The surface this nanobody covers is mostly helical, with exposed leucine and isoleucine side chains set among charged ones. It belongs to the target, an Alba-like domain-containing DNA/RNA-binding protein from Ogataea, of which the sequence here may be a single domain. All structures and binding effects below are predicted, and none has been measured.

Target sequence: MDEAVLKHLQRVPNLEQVVVRKNDGIKEKLDVLLSKCEQTPANIVLMAENEGIQKLLTIVEIMKRKHPTHQQFNKLTYREKSREASGPQDELRLQKPIKMPILYIYLHIGTDDSKTIDMDELKSQLADADWSCQSSSN

Starting nanobody: QVQLVESGGGLVQAGGSLRLSCAASRSISIFYFMGWYRQAPGKQRELVADINHRGRTKYADSVKGRFTIARDNAKNTAYLQMNSLKPEDTAVYYCNALRLDYGVEELWGQGTQVTVSS

Modelled complex:
């Protein structure tokens, strides 16, 4: 995961980091992720690139269905693909950069009765860093 | 189309037992979750019990020690054994299952009335 993005969450205690890849087994990922949510509050940041984003969204939807008390924050970013500079075509054309979308989802699950995090302050800091807070209406 | 076929409800005296069953209408991949929710008149639907594909169970606090959920993966069937029934267990019980083959597919049964008389 990008360290600059993770700095936005540096004040979150016990942050679990999970990468979701296109070819990962959904059931195996869910077994691990739901196990991490047995002790609340649970703090999890998930990341997926490009084709893995759909699987990330599926996993998060299931986690939210099983944990109605949650907060979700999203950050969409991108990475330029590496290119092999070969062939005359690449040298003679103006080309748009190839951009690969990267989605980060931070989930706070459960109630923090110990108030280990000031969630209002965290929400404000994440908004300043271009994270979006998603309502739980759906 | 896969449907959930429910059975086993009815009227029972307090302290009695019932066993609910929920079966898939056809054999497909194993559901990730199977379980029951219940809804009493004027109340929101609440989780009663669920069981994942590896047999890990979760129960509402109000039913722990009295209800037991199990599944038979070969039959895509779940069972809820309800012992020591109380009048407050009176509700419509809905089977619920989650299938993950092509996205998230959530299935609901038609609901089974359970009535516990005092």
């Amino acid at each position: 995961m990008d360290e600059a993005v993770l700095k936005h969450l540096q004040r979150v205690p016990n942050l679990e980091q999970v990468v979701v890849r296109k070819n990962d087994g959904i059931k195996e990922k869910l077994d691990v992720l739901l196990s991490k949510c047995e002790q609340t509050p649970a703090n999890i940041v998930l990341m997926a690139e490009n084709e893995g984003i759909q699987k990330l969204l599926t996993i998060v939807e299931i986690m939210k269905r099983k944990h109605p008390t949650h907060q979700q924050f999203n950050k969409l970013t991108y990475r330029e693909k590496s290119r092999e500079a070969s062939g005359p075509q690449d040298e003679l054309r103006l080309q748009k950069p190839i951009k690969m979308p990267i989605l980060y989802i931070y989930l706070h699950i459960g109630t923090d009765d110990s108030k280990t995090i000031d969630m209002d302050e965290l929400k404000s800091q994440l908004a300043d860093a271009d994270w979006s807070c998603q309502s739980s209406s759906n | 189309q896969v449907q959930l076929v429910e059975s086993g409800g009815g009227l029972v005296q307090a302290g009695g037992s019932l066993r609910l069953s929920c079966a898939a209408s056809r054999s497909i991949s194993i559901f990730y979750f199977m379980g029951w929710y219940r809804q009493a008149p004027g109340k929101q639907r609440e989780l009663v019990a669920d069981i994942n594909h590896r047999g890990r169970t979760k129960y509402a606090d109000s039913v722990k020690g009295r209800f037991t959920i199990a599944r038979d993966n070969a039959k895509n069937t779940a069972y809820l054994q309800m012992n020591s029934l109380k009048p407050e267990d009176t509700a419509v019980y809905y089977c619920n299952a989650l299938r993950l083959d092509y996205g998230v597919e959530e299935l609901w049964g038609q609901g089974t009335q359970v009535t516990v008389s005092s």

Numbering runs sequentially along each chain rather than following an antibody scheme. At the start, the binder's CDR1 lies against target K27, L30, D31, L34 and K66. CDR2 forms salt bridges with target D31, E38 and K66, while CDR3 meets target I62 and R65. Every replacement is made in the binder, on the running best.

## Mutant 1: V104I

Does binding go down after V104I?

Result: No, predicted binding goes up, and V104I is carried forward. In CDR3, V104 rests against target I62 alone, whereas I104 also reaches target T58 and E61. The extra carbon probably lets a similarly branched side chain cover more of the helix.

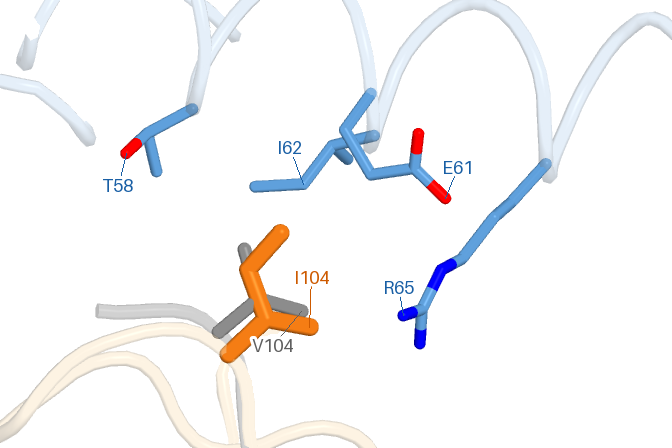
V104I beside target T58, E61, I62 and R65, with the old side chain gray, the new one orange and target residues blue. In every panel, a dashed line is a polar contact in that particular model; the text goes by what most predictions agree on, which may be fewer bonds.

## Mutant 2: R56Y

How does R56Y affect recognition of the target?

Result: Predicted recognition suffers, so the running best is unchanged. R56, in CDR2, touches target S35 and forms a salt bridge with target E38. Tyrosine cannot supply that charge, which may matter in this setting, but the mutant has no reliable pose to reveal the cause.

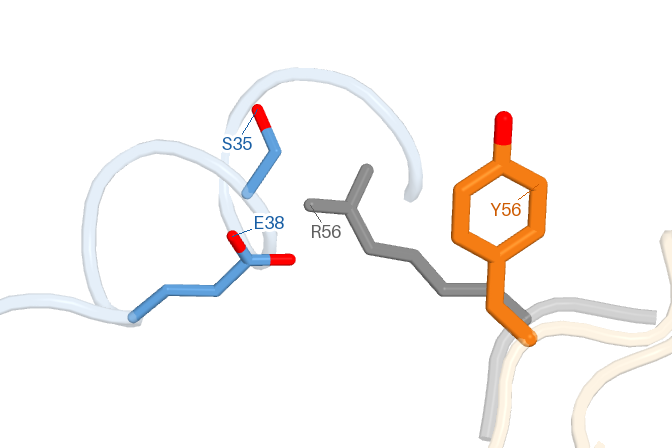
R56Y with target S35 and E38.

## Mutant 3: L100Y/E106K

Is binding stronger or weaker with L100Y/E106K?

Result: Much weaker in the prediction, and both replacements are dropped. In CDR3, L100 lies against target I62 and E106 pairs with target R65. The mutant cannot be placed with confidence. Tyrosine may be too bulky, or lysine may repel the arginine; the pair does not separate these possibilities.

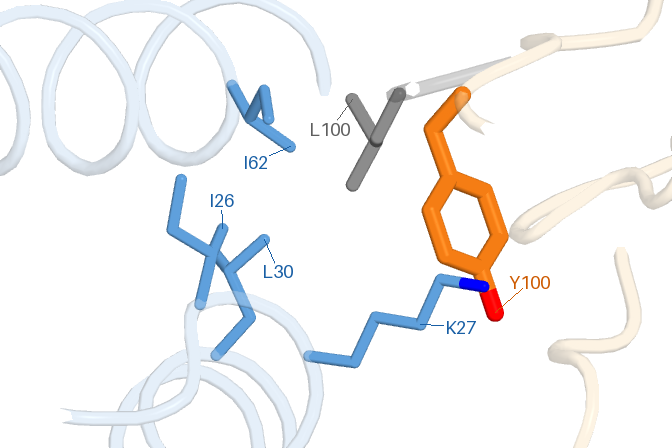
L100Y laid onto the earlier design's pose, with target I26, K27, L30 and I62.

## Mutant 4: N52I/R54Q

If the running best acquires N52I/R54Q, which way does binding move?

Result: Sharply downward, the model suggests, and neither is kept. In CDR2, N52 only grazes target D31, while R54 forms a salt bridge with it. No dependable pose emerges. Removing the positive charge beside an aspartate is a plausible cause, though the branched isoleucine could also disturb the loop.

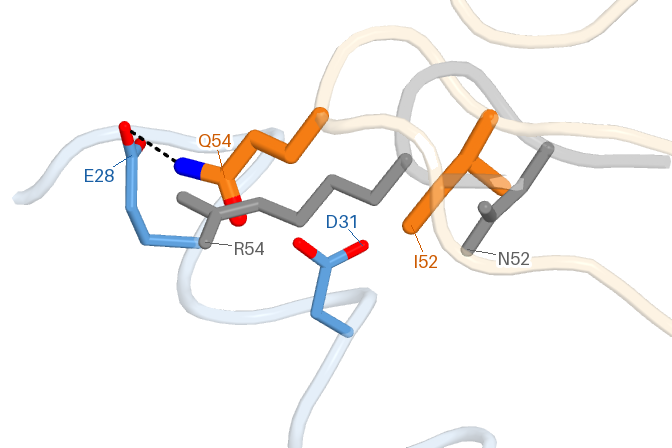
N52I/R54Q with target E28 and D31.

## Mutant 5: K58I

Does the K58I mutant bind more tightly than the running best?

Result: Yes, it is predicted to bind more tightly, and K58I joins V104I. Binder K58, in CDR2, hydrogen-bonds to the backbone of target K66; I58 packs against that residue instead. A lysine has a long hydrocarbon stem, so a compact nonpolar neighbour may suit it better than another positive charge.

The wider interface shifts too. Binder Y37 gains a hydrogen bond to target K66, binder L47 settles against the same lysine, and binder Y32 gains packing on target D31. Binder H53, L100 and I104 lose their packing on target K27, I62 and E61, respectively.

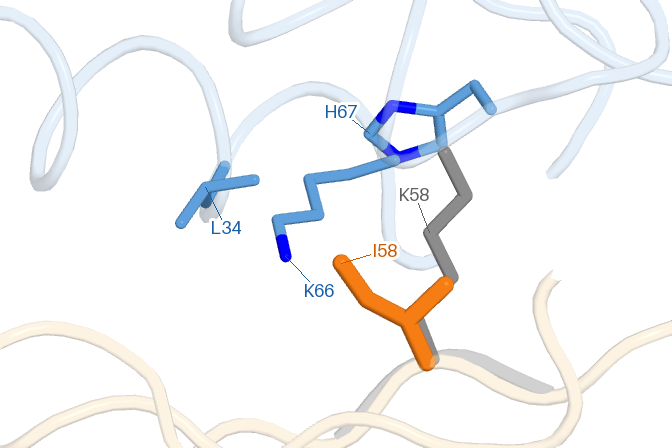
K58I with target L34, K66 and H67, the old binder laid onto the new pose.

## Mutant 6: Y32F/I104P

Does binding drop after Y32F/I104P?

Result: Yes, predicted binding drops, and the pair is set aside. In CDR1, F32 preserves the tyrosine's packing on target K27, L30, D31 and L34, but loses its hydrogen bonds to the side chain and backbone of D31. P104 still touches target T58, while binder N52 loses contact with target L34. The missing hydroxyl is a likely cost, although proline may also strain CDR3.

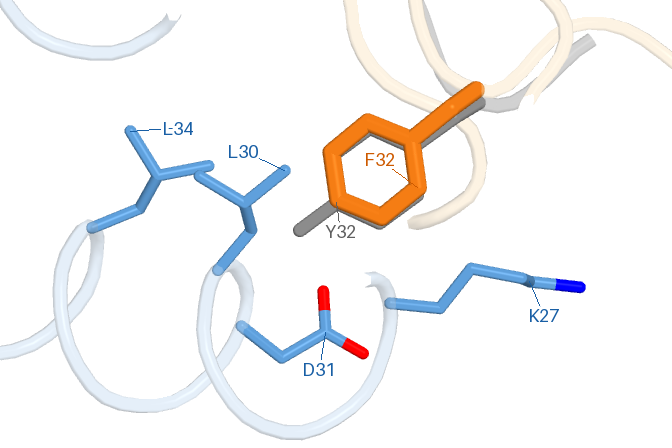
Y32F with target K27, L30, D31 and L34.

## Mutant 7: Y32Q/I58Q

What does Y32Q/I58Q do to recognition?

Result: Modelled recognition suffers badly, with no trustworthy pose, and the running best stands. Glutamine can hydrogen-bond, but it lacks the broad ring that Y32 lays across the target helix. It is also more polar than the I58 resting on target K66. Either loss could be responsible.

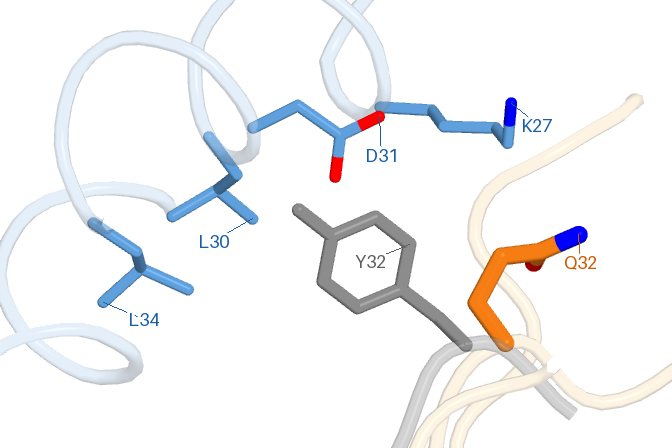
Y32Q with target K27, L30, D31 and L34.

## Mutant 8: D50F

Which word fits binding with D50F, stronger or weaker?

Result: Weaker, by a large predicted margin, so D50 stays. This CDR2 aspartate both packs against target K66 and forms a salt bridge with it. The phenylalanine mutant has no convincing pose. A large neutral ring probably crowds the lysine while leaving its charge without a partner.

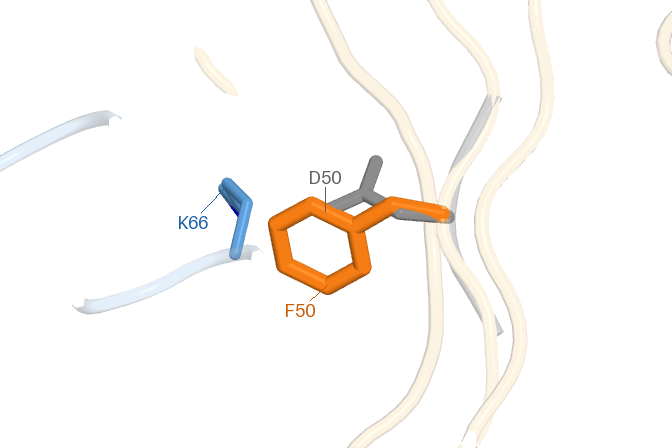
D50F laid onto the earlier design's pose, with target K66.

## Mutant 9: R54K/R56Y

Suppose the running best takes on R54K/R56Y: where does binding go?

Result: Upward in the prediction, and both replacements are carried forward. K54 keeps the arginine's packing and salt bridge with target D31. Before the change, R56 lies against target L34, S35 and E38, pairing with the glutamate. Y56 gives up that salt bridge, packs on target L34, C37 and E38, and hydrogen-bonds to target H67.

The ring and hydroxyl seem to suit this end of the helix. Yet R56Y alone fared worse earlier, before K58I was present. Its effect appears to depend on its neighbours, and neither new replacement can take sole credit.

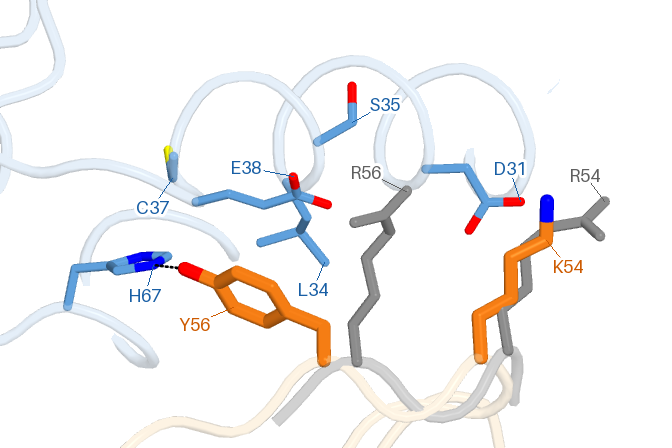
R54K/R56Y with target D31, L34, S35, C37, E38 and H67.

## Mutant 10: I58Y

Does I58Y give a tighter hold than the running best has?

Result: No, the computed hold is far looser, and I58 is retained. Isoleucine fits against target K66, but the tyrosine mutant yields no credible pose. The space beside that lysine may take a compact hydrophobic group and be too tight for a ring.

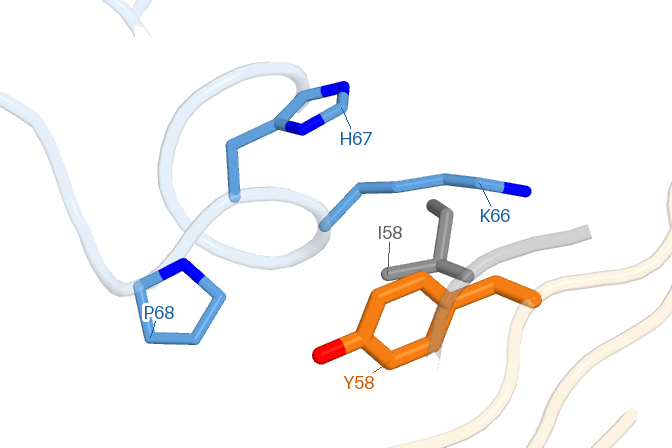
I58Y with target K66, H67 and P68.

## Mutant 11: N52S

Does binding fall with N52S?

Result: No, predicted binding stays about level, and the running best keeps N52. The asparagine brushes target D31 and L34; serine brushes only L34. Elsewhere, binder N96 gains a hydrogen bond to target K66 and binder I104 gains packing on target I62, without a net benefit. Position 52 seems peripheral enough to accept a smaller polar residue.

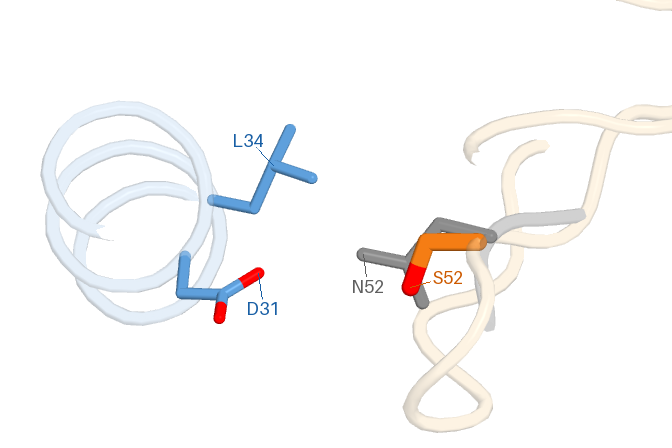
N52S with target D31 and L34.

## Mutant 12: D50E/Y56W

How well is the target recognised after D50E/Y56W?

Result: Far less well, according to the model, and both are discarded. With no reliable pose, the explanation is tentative. Glutamate keeps the charge that D50 offers target K66, but may overreach. Tryptophan is larger than Y56 and lacks its hydroxyl for bonding to target H67. Either could spoil the fit.

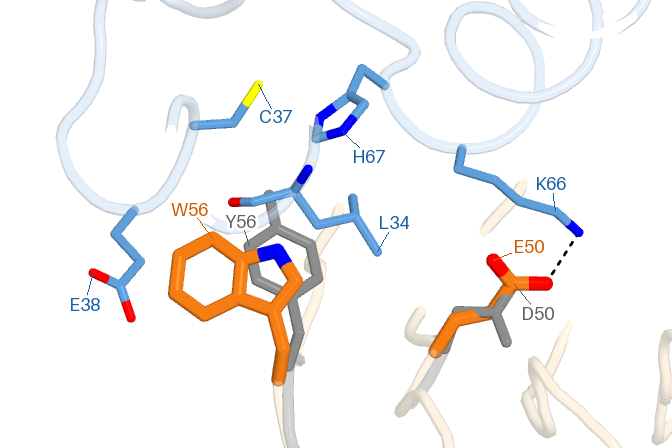
D50E/Y56W with target L34, C37, E38, K66 and H67.

## Mutant 13: Y56D

Stronger or weaker: how does the Y56D mutant bind?

Result: Much weaker binding is predicted, so Y56 remains. D56 makes no lasting contact, forfeiting the tyrosine's packing on target L34, C37 and E38 and its bond to target H67. Binder K54 also loses its packing and salt bridge with target D31. A short acid near target E38 is probably repelled, which may unsettle the loop.

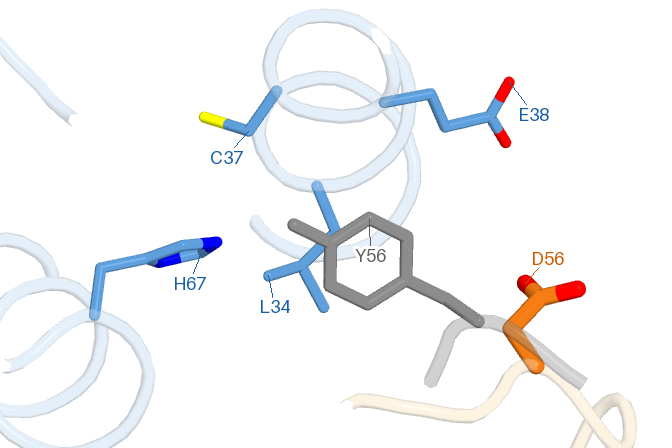
Y56D with target L34, C37, E38 and H67.

## Mutant 14: Y32R

Which way would binding move with Y32R?

Result: Steeply downward in the prediction, and Y32 is kept. Arginine could in principle pair with target D31, but the mutant finds no secure pose. It probably cannot replace the ring's packing on target L30 and L34, and it would bring positive charge near target K27.

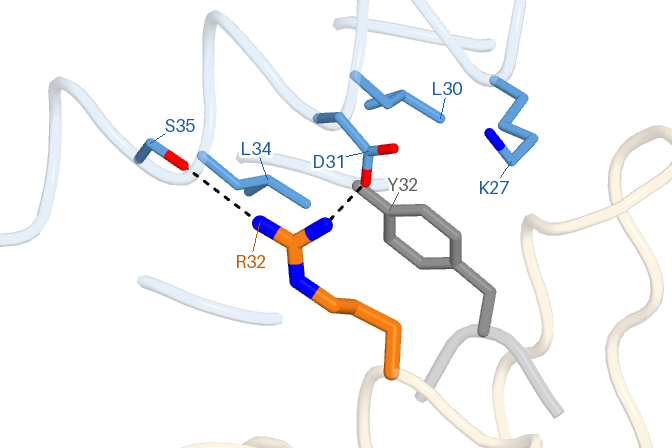
Y32R with target K27, L30, D31, L34 and S35.

## Mutant 15: E106V

Does E106V bind more tightly than the running best?

Result: No, it is expected to bind about as tightly, and it is not adopted. The salt bridge from E106 to target R65 disappears, and valine makes no steady contact. Binder L100 gains packing on target I26. Either that compensates, or the salt bridge contributes little.

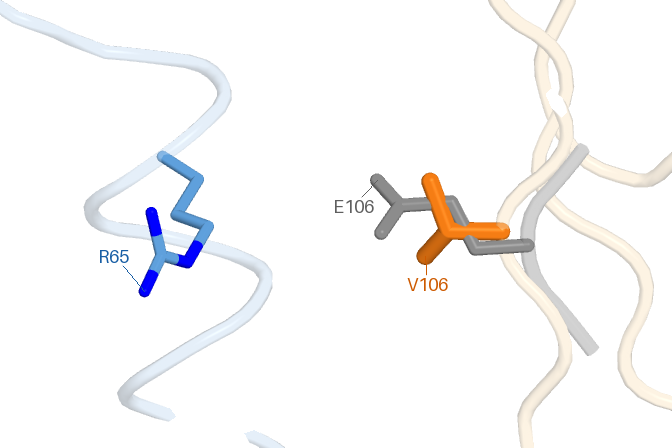
E106V with target R65.

## What the target wants

The overall best is mutant 9, carrying R54K/R56Y/K58I/V104I. It is predicted to bind far better than the start, with moderate confidence in the modelled interface.

Final nanobody: QVQLVESGGGLVQAGGSLRLSCAASRSISIFYFMGWYRQAPGKQRELVADINHKGYTIYADSVKGRFTIARDNAKNTAYLQMNSLKPEDTAVYYCNALRLDYGIEELWGQGTQVTVSS

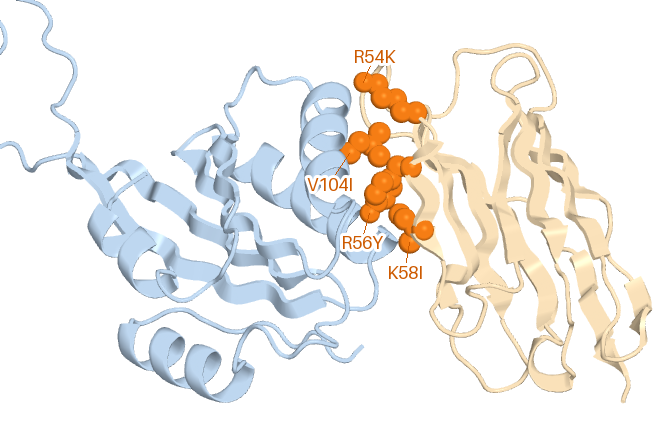
The final complex, with the target pale blue, the binder pale orange and side chains that differ from the start as orange spheres.

The predictions favor a binder that holds target D31 and K66 with both polar bonds and close packing. Around D31, that means tyrosine at binder position 32, a hydrogen bond from binder H53 and a positive side chain at 54. Around K66, it means aspartate at binder position 50 and isoleucine at 58, supported by binder F33 and L47.

Tyrosine at binder position 56 is favored in the company of K54 and I58. In CDR3, aliphatic side chains suit the surface: L98 covers target I62, and I104 covers target I26 and T58. Binder L100 and D101 meet target K27, while positions 52 and 106 show some tolerance.

The predictions argue against phenylalanine at binder position 50, tyrosine at 58, an acid at 56 and arginine at 32. Even conservative replacements need caution here, since shape and neighbours appear to matter alongside charge.